# Designing a minibinder for a Tat pathway signal sequence domain protein

How can one small protein cover exposed hydrocarbon while also satisfying the polar backbone groups beside it? That is the problem posed by this site on a Tat pathway signal sequence domain protein from Acetobacteraceae. Its leucine and methionine side chains invite nonpolar packing, while neighboring loops and strand edges offer hydrogen bonds that depend on distance and direction.

The target sequence: MMRRAFLAAAASSLAACVSTSSTLTPAQQAESQRWAAAVSAKIRSRIYYPRDPASPQPLTSGTVHVRFSVASSGAIYTPQVMQGSGYPIFDSAALMIVLSASPLPPPPAFLLNDDGTLSLRQRISFVPPGASPPI

The starting binder: DREIIKRIIAIIFKKIFEKLFEFFKKNGDIDELQRLFSRYFAKFVKKFPHEFHYIIYYYYEEFQKFIDFLEKLSGKKKKKKTIDI

Backbone model:
């Protein structure tokens, strides 16, 4: 099991003592990764490039970091912008994109905090249609 | 005119937001209020995505303050596991 590999890392993890993913079995880690991939795919399927009809936009790019909570049912609540893009239209669109993805697939029970919730962070990038980012 | 319709929708949205806040103050069941909030707004966002985006953009500070208030009233500034996706 993971305990043999964990023994090799246990001496150093006493200093960290915070990584809950290191306490997961390989099967649990695989399940959590599949769940996270499904969540990311659902959120990414909702991404759109926002337009302000009152003010035709110059084409620009931006990245928003959003934090939100997920209930055991998969319901999303309390979305917040943790790091804005510098463009409020992107920041508000990121909140909409996250809300529109609710409900998510229910998280595996072993990922939930004691209060039955889970916190997620997602980067949402906005790139003008047809533009190629330089790097 | 679409600008007038958007303003009317924004006023209605603000009233709904105030009623959700009033409901929380009366009952104090943060988990139920958060469930109703997420379900209610998620449905509206899917039906009127661009109109809802304009409302969130126009009332951005009020929305963020309401979320901060809800998190504080859940009573727990507990450090929670956060997964990056």
């Amino acid at each position: 099991m993971m305990r043999r590999a964990f023994l090799a890392a246990a001496a150093s993890s006493l200093a960290a003592c915070v990584s809950t993913s290191s306490t997961l079995t390989p099967a649990q880690q695989a399940e959590s990764q599949r769940w996270a991939a499904a969540v990311s795919a659902k959120i990414r399927s909702r991404i759109y490039y926002p337009r302000d009809p009152a003010s035709p936009q110059p084409l620009t790019s931006g990245t928003v970091h959003v934090r939100f909570s997920v209930a055991s049912s998969g319901a999303i609540y309390t979305p917040q912008v943790m790091q804005g893009s510098g463009y409020p239209i992107f920041d508000s669109a990121a909140l909409m994109i996250v809300l529109s993805a609710s409900p998510l697939p229910p998280p595996p029970a072993f990922l939930l905090n004691d209060d039955g919730t889970l916190s997620l962070r997602q980067r949402i990038s906005f790139v003008p249609p047809g533009a190629s980012p330089p790097i | 005119d679409r600008e007038i319709i958007k303003r009317i929708i924004a006023i209605i949205f603000k009233k709904i937001f105030e009623k959700l806040f009033e409901f929380f103050k009366k009952n104090g069941d943060i988990d139920e209020l958060q469930r109703l909030f997420s379900r209610y707004f998620a449905k509206f966002v899917k039906k009127f995505p661009h109109e809802f985006h304009y409302i969130i953009y126009y009332y951005y500070e009020e929305f963020q303050k309401f979320i901060d208030f809800l998190e504080k009233l859940s009573g727990k500034k507990k450090k929670k596991k956060t997964i990056d996706i």

The binder lays its second and third helices against the target helix carrying S92, L95, M96 and L99, and against the target stretch from I76 to V81. Its tail pairs as a short strand with target S119 to R121.

All structures here are computed, and whether binding rises or falls is likewise a prediction that no measurement has checked. Each trial applies substitutions to the working design, the best so far, and is compared with it.

1. In the binder's third helix, I56 rests on target S92 and L95, and Y57 on target P88, I89 and S92. What happens with I56Y and Y57N? The variant scores far below the starting design and is dropped. It cannot be placed reliably on the target, so its contacts are unknown. Tyrosine may crowd position 56, or asparagine may cover the nonpolar patch poorly.

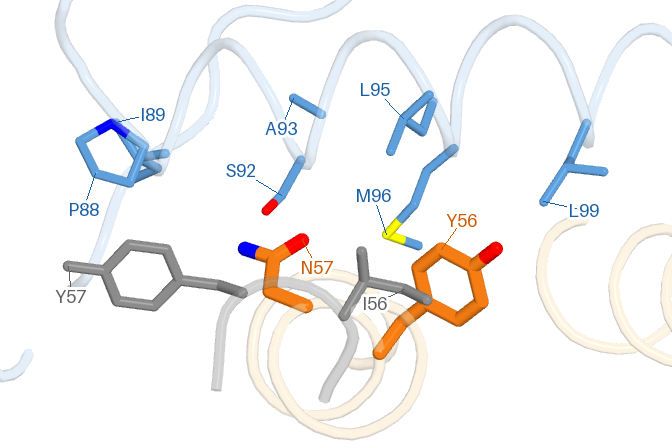
I56Y and Y57N near target P88, I89, S92 and L95, with old side chains gray, new ones orange and target residues blue. Dashes in these pictures mark polar contacts in a single prediction; the discussion ignores those that don't recur across predictions.

2. Farther along that helix, F63 touches target P79 and L95, while E71 forms a salt bridge with target R67 and meets T78. How do F63Y and E71I fare? They are predicted to strengthen binding, and both are kept. Y63 still touches L95 and hydrogen bonds to the P79 backbone, I71 only grazes target Q80, and binder Q64 gains a bond to the backbone of target V81. The new bonds may outweigh the lost salt bridge.

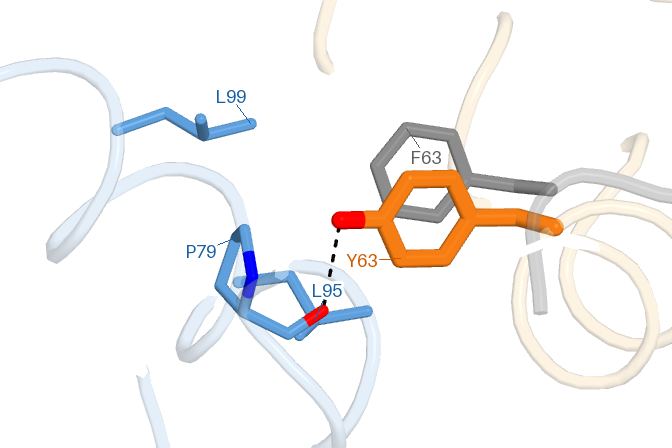
F63Y beside target P79, L95 and L99.

3. Binder Q64 now bonds to target V81 and lies against Q80, and binder I67 contacts target T78 and Q80. Would Q64Y and I67Y suit this stretch? The modelled interaction gets much weaker, and the working design stands. No dependable bound arrangement emerges. Two large rings may not fit here, and the glutamine's hydrogen-bonding amide is gone.

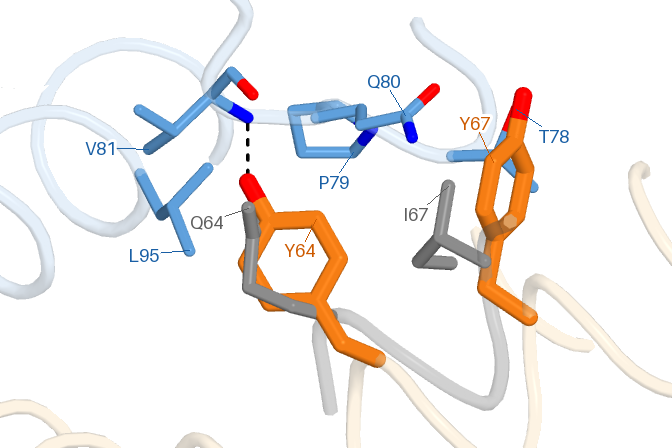
Q64Y and I67Y beside target T78, Q80 and V81.

4. Binder Y63 spans target P79 and L95, while K76, in the loop before the tail strand, brushes target D115. What do Y63H and K76E do? They are expected to hurt greatly and are discarded. H63 keeps the backbone bond but loses L95, and E76 has no lasting contact. The hydrogen bond alone may be insufficient, although the charge reversal could also contribute.

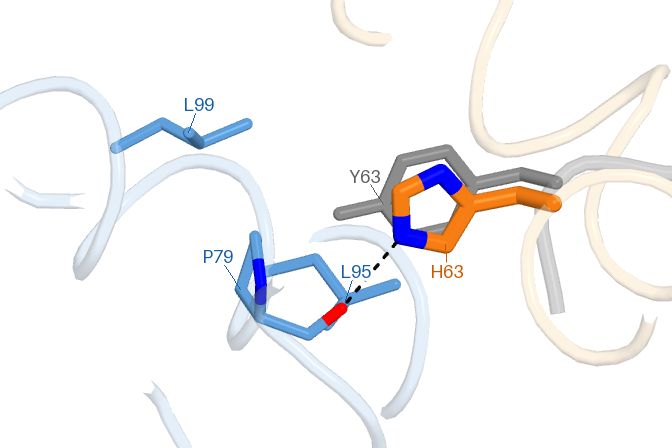
Y63H with target P79, L95 and L99.

5. On the binder's second helix, Q34 leans on target Y77 and A42 scarcely reaches target S102. What follows from Q34M and A42V? The pair scores above the working design and is carried forward. M34 settles on target T78 and V42 against S102, though binder H53 and Y57 each lose some packing. Added nonpolar contact at either site plausibly explains the gain.

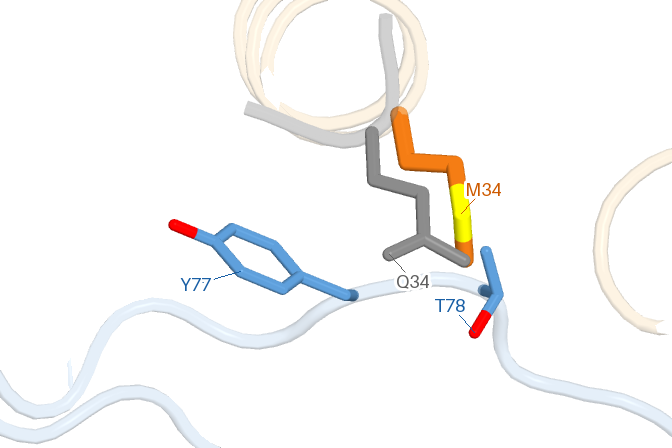
Q34M near target Y77 and T78.

6. In the binder's loop, K79 skims target N113 and K81 bonds to it through the binder backbone. Do K79D and K81S matter? Predicted binding is about the same, so the lysines stay. D79 makes no steady contact, and S81 only brushes target N113 and S119. These two positive charges appear to contribute little.

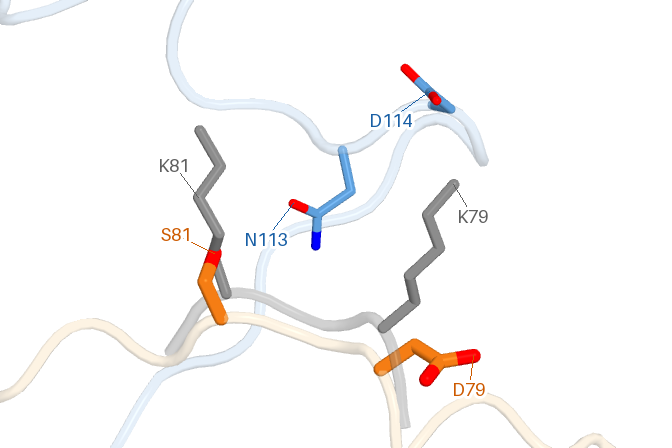
K79D and K81S near target N113 and D114.

7. Binder Y63 and Q64 bond to the target backbone at P79 and V81. What if Y63I and Q64W replace them with more hydrophobic side chains? The substitutions are predicted to weaken binding sharply, and neither is kept. The binder's position becomes uncertain. Isoleucine cannot supply the tyrosine's hydrogen bond, and tryptophan may be too large for its site.

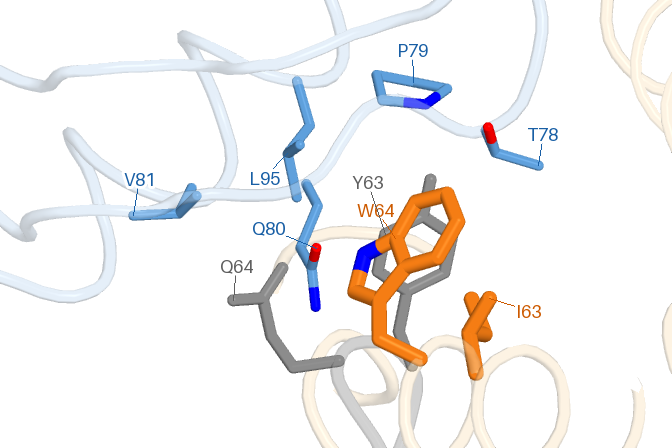
Y63I and Q64W, overlaid on the earlier design's pose, near target P79, V81 and L95.

8. Binder R35 lies on target Y77, and I71 hardly meets target R67 or Q80. What comes of R35K with I71E, which restores the original glutamate? The variant scores about level and is not adopted. K35 keeps the Y77 contact and E71 regains its salt bridge to R67. That bridge seems to add little, which points toward Y63 as the source of the gain in trial 2.

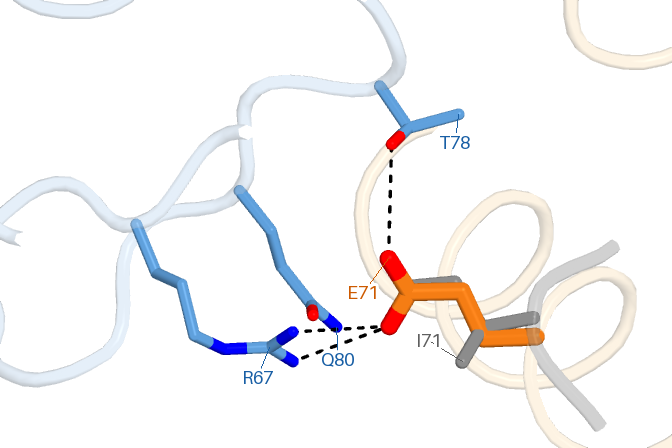
I71E with target R67, T78 and Q80.

9. Binder F41, in the second helix, only grazes target L99, while Y63 holds target P79 and L95. How does the design respond to F41H and Y63L? Its modelled interaction becomes far weaker, so both are rejected. There is no reliable complex to inspect. Losing the tyrosine again is a likely cause, but a more polar residue at 41 may share the blame.

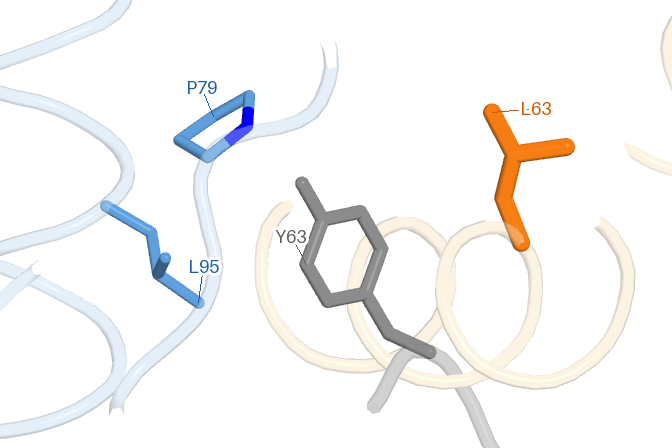
Y63L, overlaid on the earlier design's pose, beside target P79 and L95.

10. Binder V45 sits against target M96, L99 and S100, and K46 bonds to the backbone of target S102. What is the effect of V45W and K46L? The result scores far below the working design and is set aside. W45 loses L99, L46 finds no stable partner, and binder M34 and V42 lose their packing. This suggests that the bulky tryptophan displaces the second helix, though the missing lysine bond may matter too.

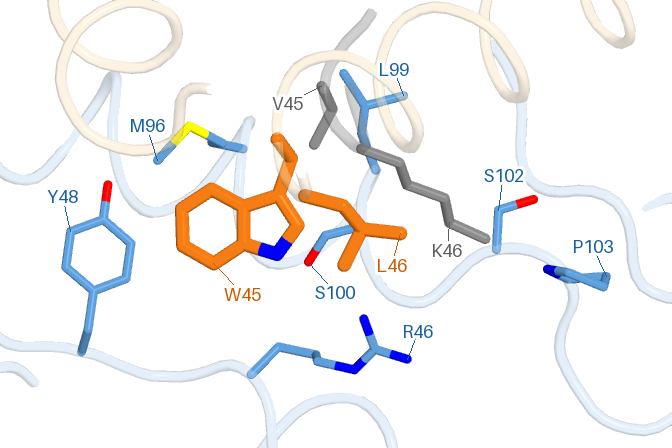
V45W and K46L near target M96, L99, S100 and S102.

11. With binder V45 on that same patch and F41 just reaching target L99, what do F41L and V45A bring? The modelled interaction gets stronger, and both join the working design. L41 now rests on L99, while A45 retains target M96 and L99 but gives up S100. Smaller side chains may let the helix seat more comfortably, though neither substitution is tested alone.

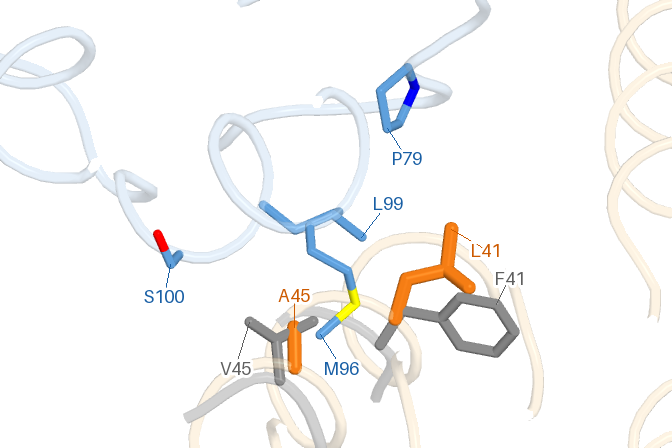
F41L and V45A near target M96, L99 and S100.

12. Early in the binder's third helix, F52 touches target M96 and I56 touches target S92. Will F52L and I56L shift the balance? Little change in binding is predicted, and neither is retained. Both leucines contact M96, while binder A45 loses its contact there. This patch seems to accept several arrangements of moderately sized nonpolar groups.

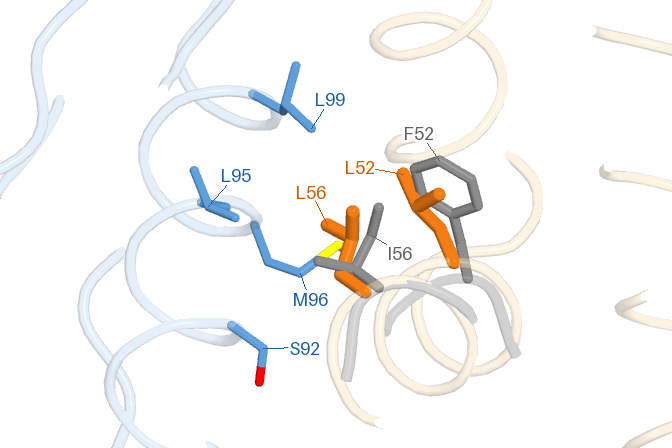
F52L and I56L beside target S92, L95 and M96.

13. Binder Y57 bonds to target D52 and covers P88 and I89, while binder K80 lies against target N113. What about Y57I and K80L? They score much like the working design, which stays. I57 keeps only I89, L80 makes glancing contacts, and binder K76 gains a salt bridge to target D115. The D52 bond looks dispensable, although gains elsewhere could mask its loss.

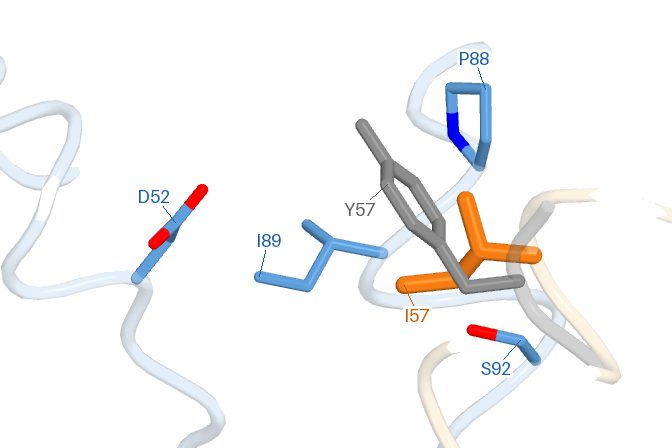
Y57I near target D52, P88 and I89.

14. Binder R35 contacts target Y77, whereas S74, late in the third helix, has no regular partner. How do the charge changes R35E and S74R play out? The modelled interaction holds roughly steady, and they are not taken forward. E35 still meets Y77, and R74 forms a salt bridge with target D115. Competition from water may leave such a pair with little net value.

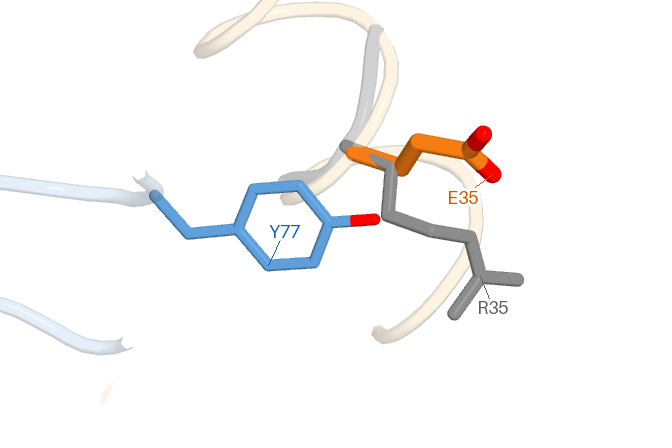
R35E beside target Y77.

15. Binder H53 hydrogen bonds to target Y48, S92 and the A93 backbone, while D84 in the tail strand brushes target R121. Where do H53L and D84E lead? Expected binding hardly moves, leaving the working design unchanged. L53 nestles among target Y48, I89, S92, A93 and M96, and E84 makes only faint contacts. Nonpolar packing may compensate for the histidine's hydrogen bonds.

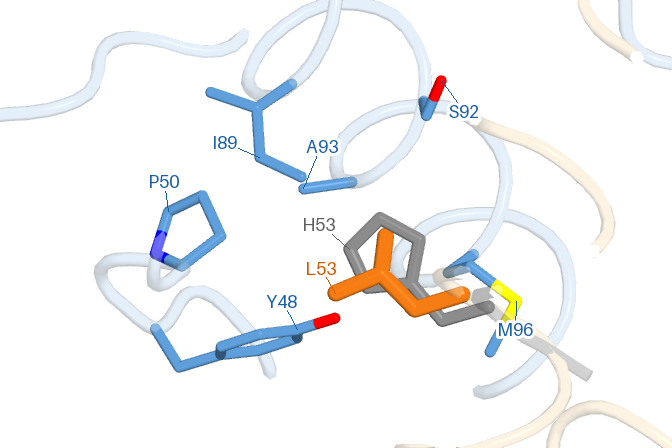
H53L among target Y48, I89, S92, A93 and M96.

16. What if Y63E replaces the binder's ring at target P79 and L95, while K80L again replaces the lysine on target N113? This pair is expected to hurt and is dropped. L80 keeps N113, but E63 loses the P79 bond and scarcely reaches L95, and binder Q64 bonds to P79 instead. Since K80L is tolerated in trial 13, the charged residue at 63 is the likelier cause.

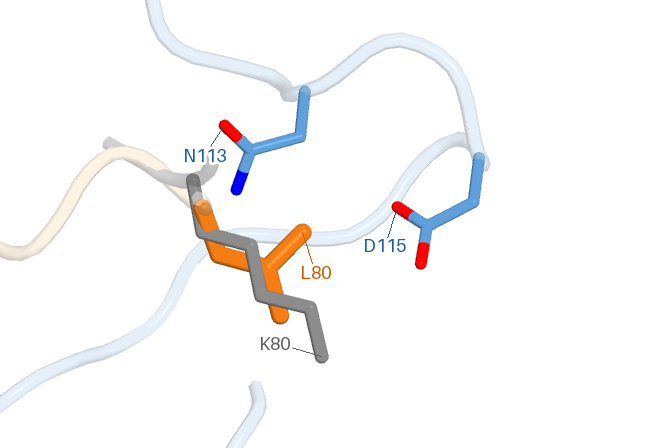
K80L near target N113 and D115.

17. Binder D68 bonds to target Q80, and K81 engages target F110, L111, N113 and S119. What do D68Y and K81Q change? The variant scores about the same and is passed over. Both new residues touch the target only lightly, while binder T82 gains packing on target L120 and R121. The tail may adjust enough to offset the losses.

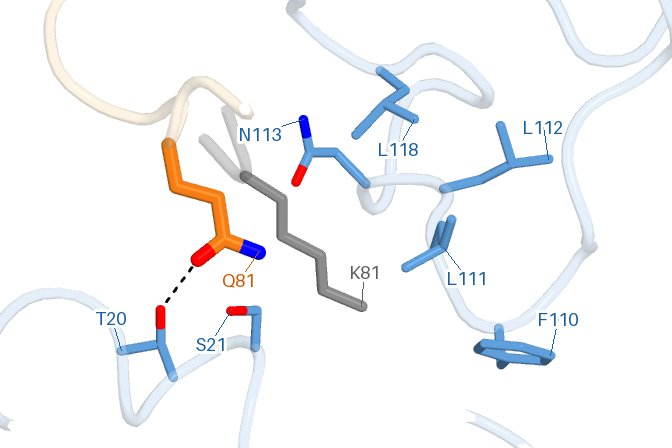
K81Q near target T20, S21, F110, L111 and N113.

18. Binder L41 rests on target L99, and Q64 bonds to the backbone of target V81. How do L41F and Q64N compare? They are predicted to weaken binding, so neither is kept. F41 has no persistent contact, and N64 merely grazes target Q80. Asparagine, one carbon shorter, probably cannot reach V81, but the lost leucine packing could matter as much.

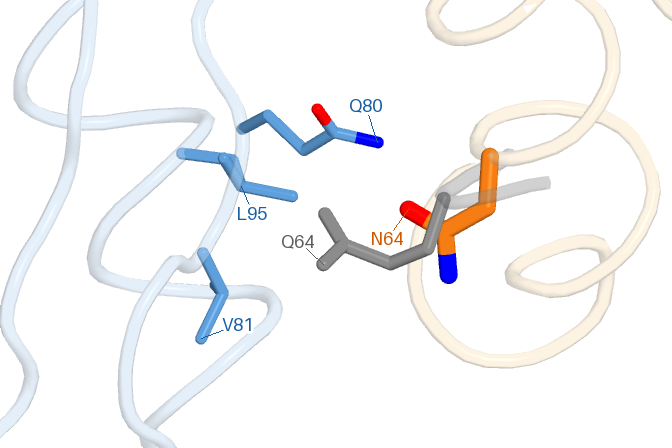
Q64N beside target Q80, V81 and L95.

The best design overall comes from trial 11. It carries Q34M, F41L, A42V, V45A, F63Y and E71I, scores far above the start and has a confidently predicted interface.

Its sequence: DREIIKRIIAIIFKKIFEKLFEFFKKNGDIDELMRLFSRYLVKFAKKFPHEFHYIIYYYYEEYQKFIDFLIKLSGKKKKKKTIDI

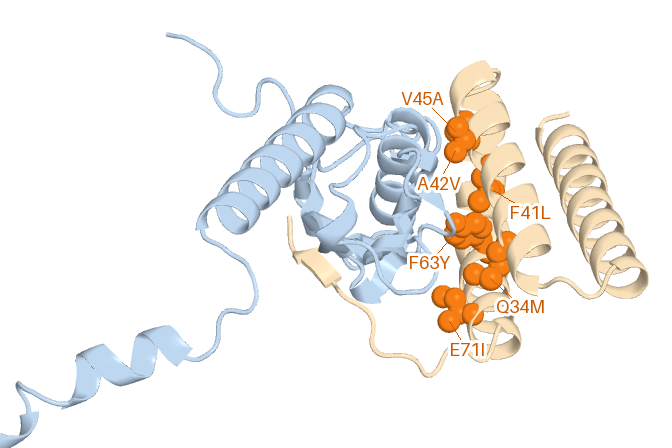
The whole final complex, with the target pale blue, the binder pale orange and side chains that differ from the start as orange spheres.

What, then, does this target want? The predictions favor tyrosine at binder position 63, where one side chain both covers target L95 and bonds to the P79 backbone, and glutamine at 64 to reach target V81. Every variant replacing either scores lower, although each carries a second substitution. On the binder's second helix they favor methionine at 34 and the compact nonpolar set L41, V42 and A45 facing target M96, L99 and S102, with K46 available for a backbone bond.

Binder positions 52, 53, 56 and 57 cover the target helix and tolerate the leucine or isoleucine tried there. Binder Y60 and the tail residues I83 and I85 supply further packing and strand pairing, though their importance is untested. Extra peripheral salt bridges bring no clear predicted gain. The models argue against new bulky rings at binder positions 45, 56, 64 and 67, and against giving up side chains that join close packing with a hydrogen bond to the target's backbone.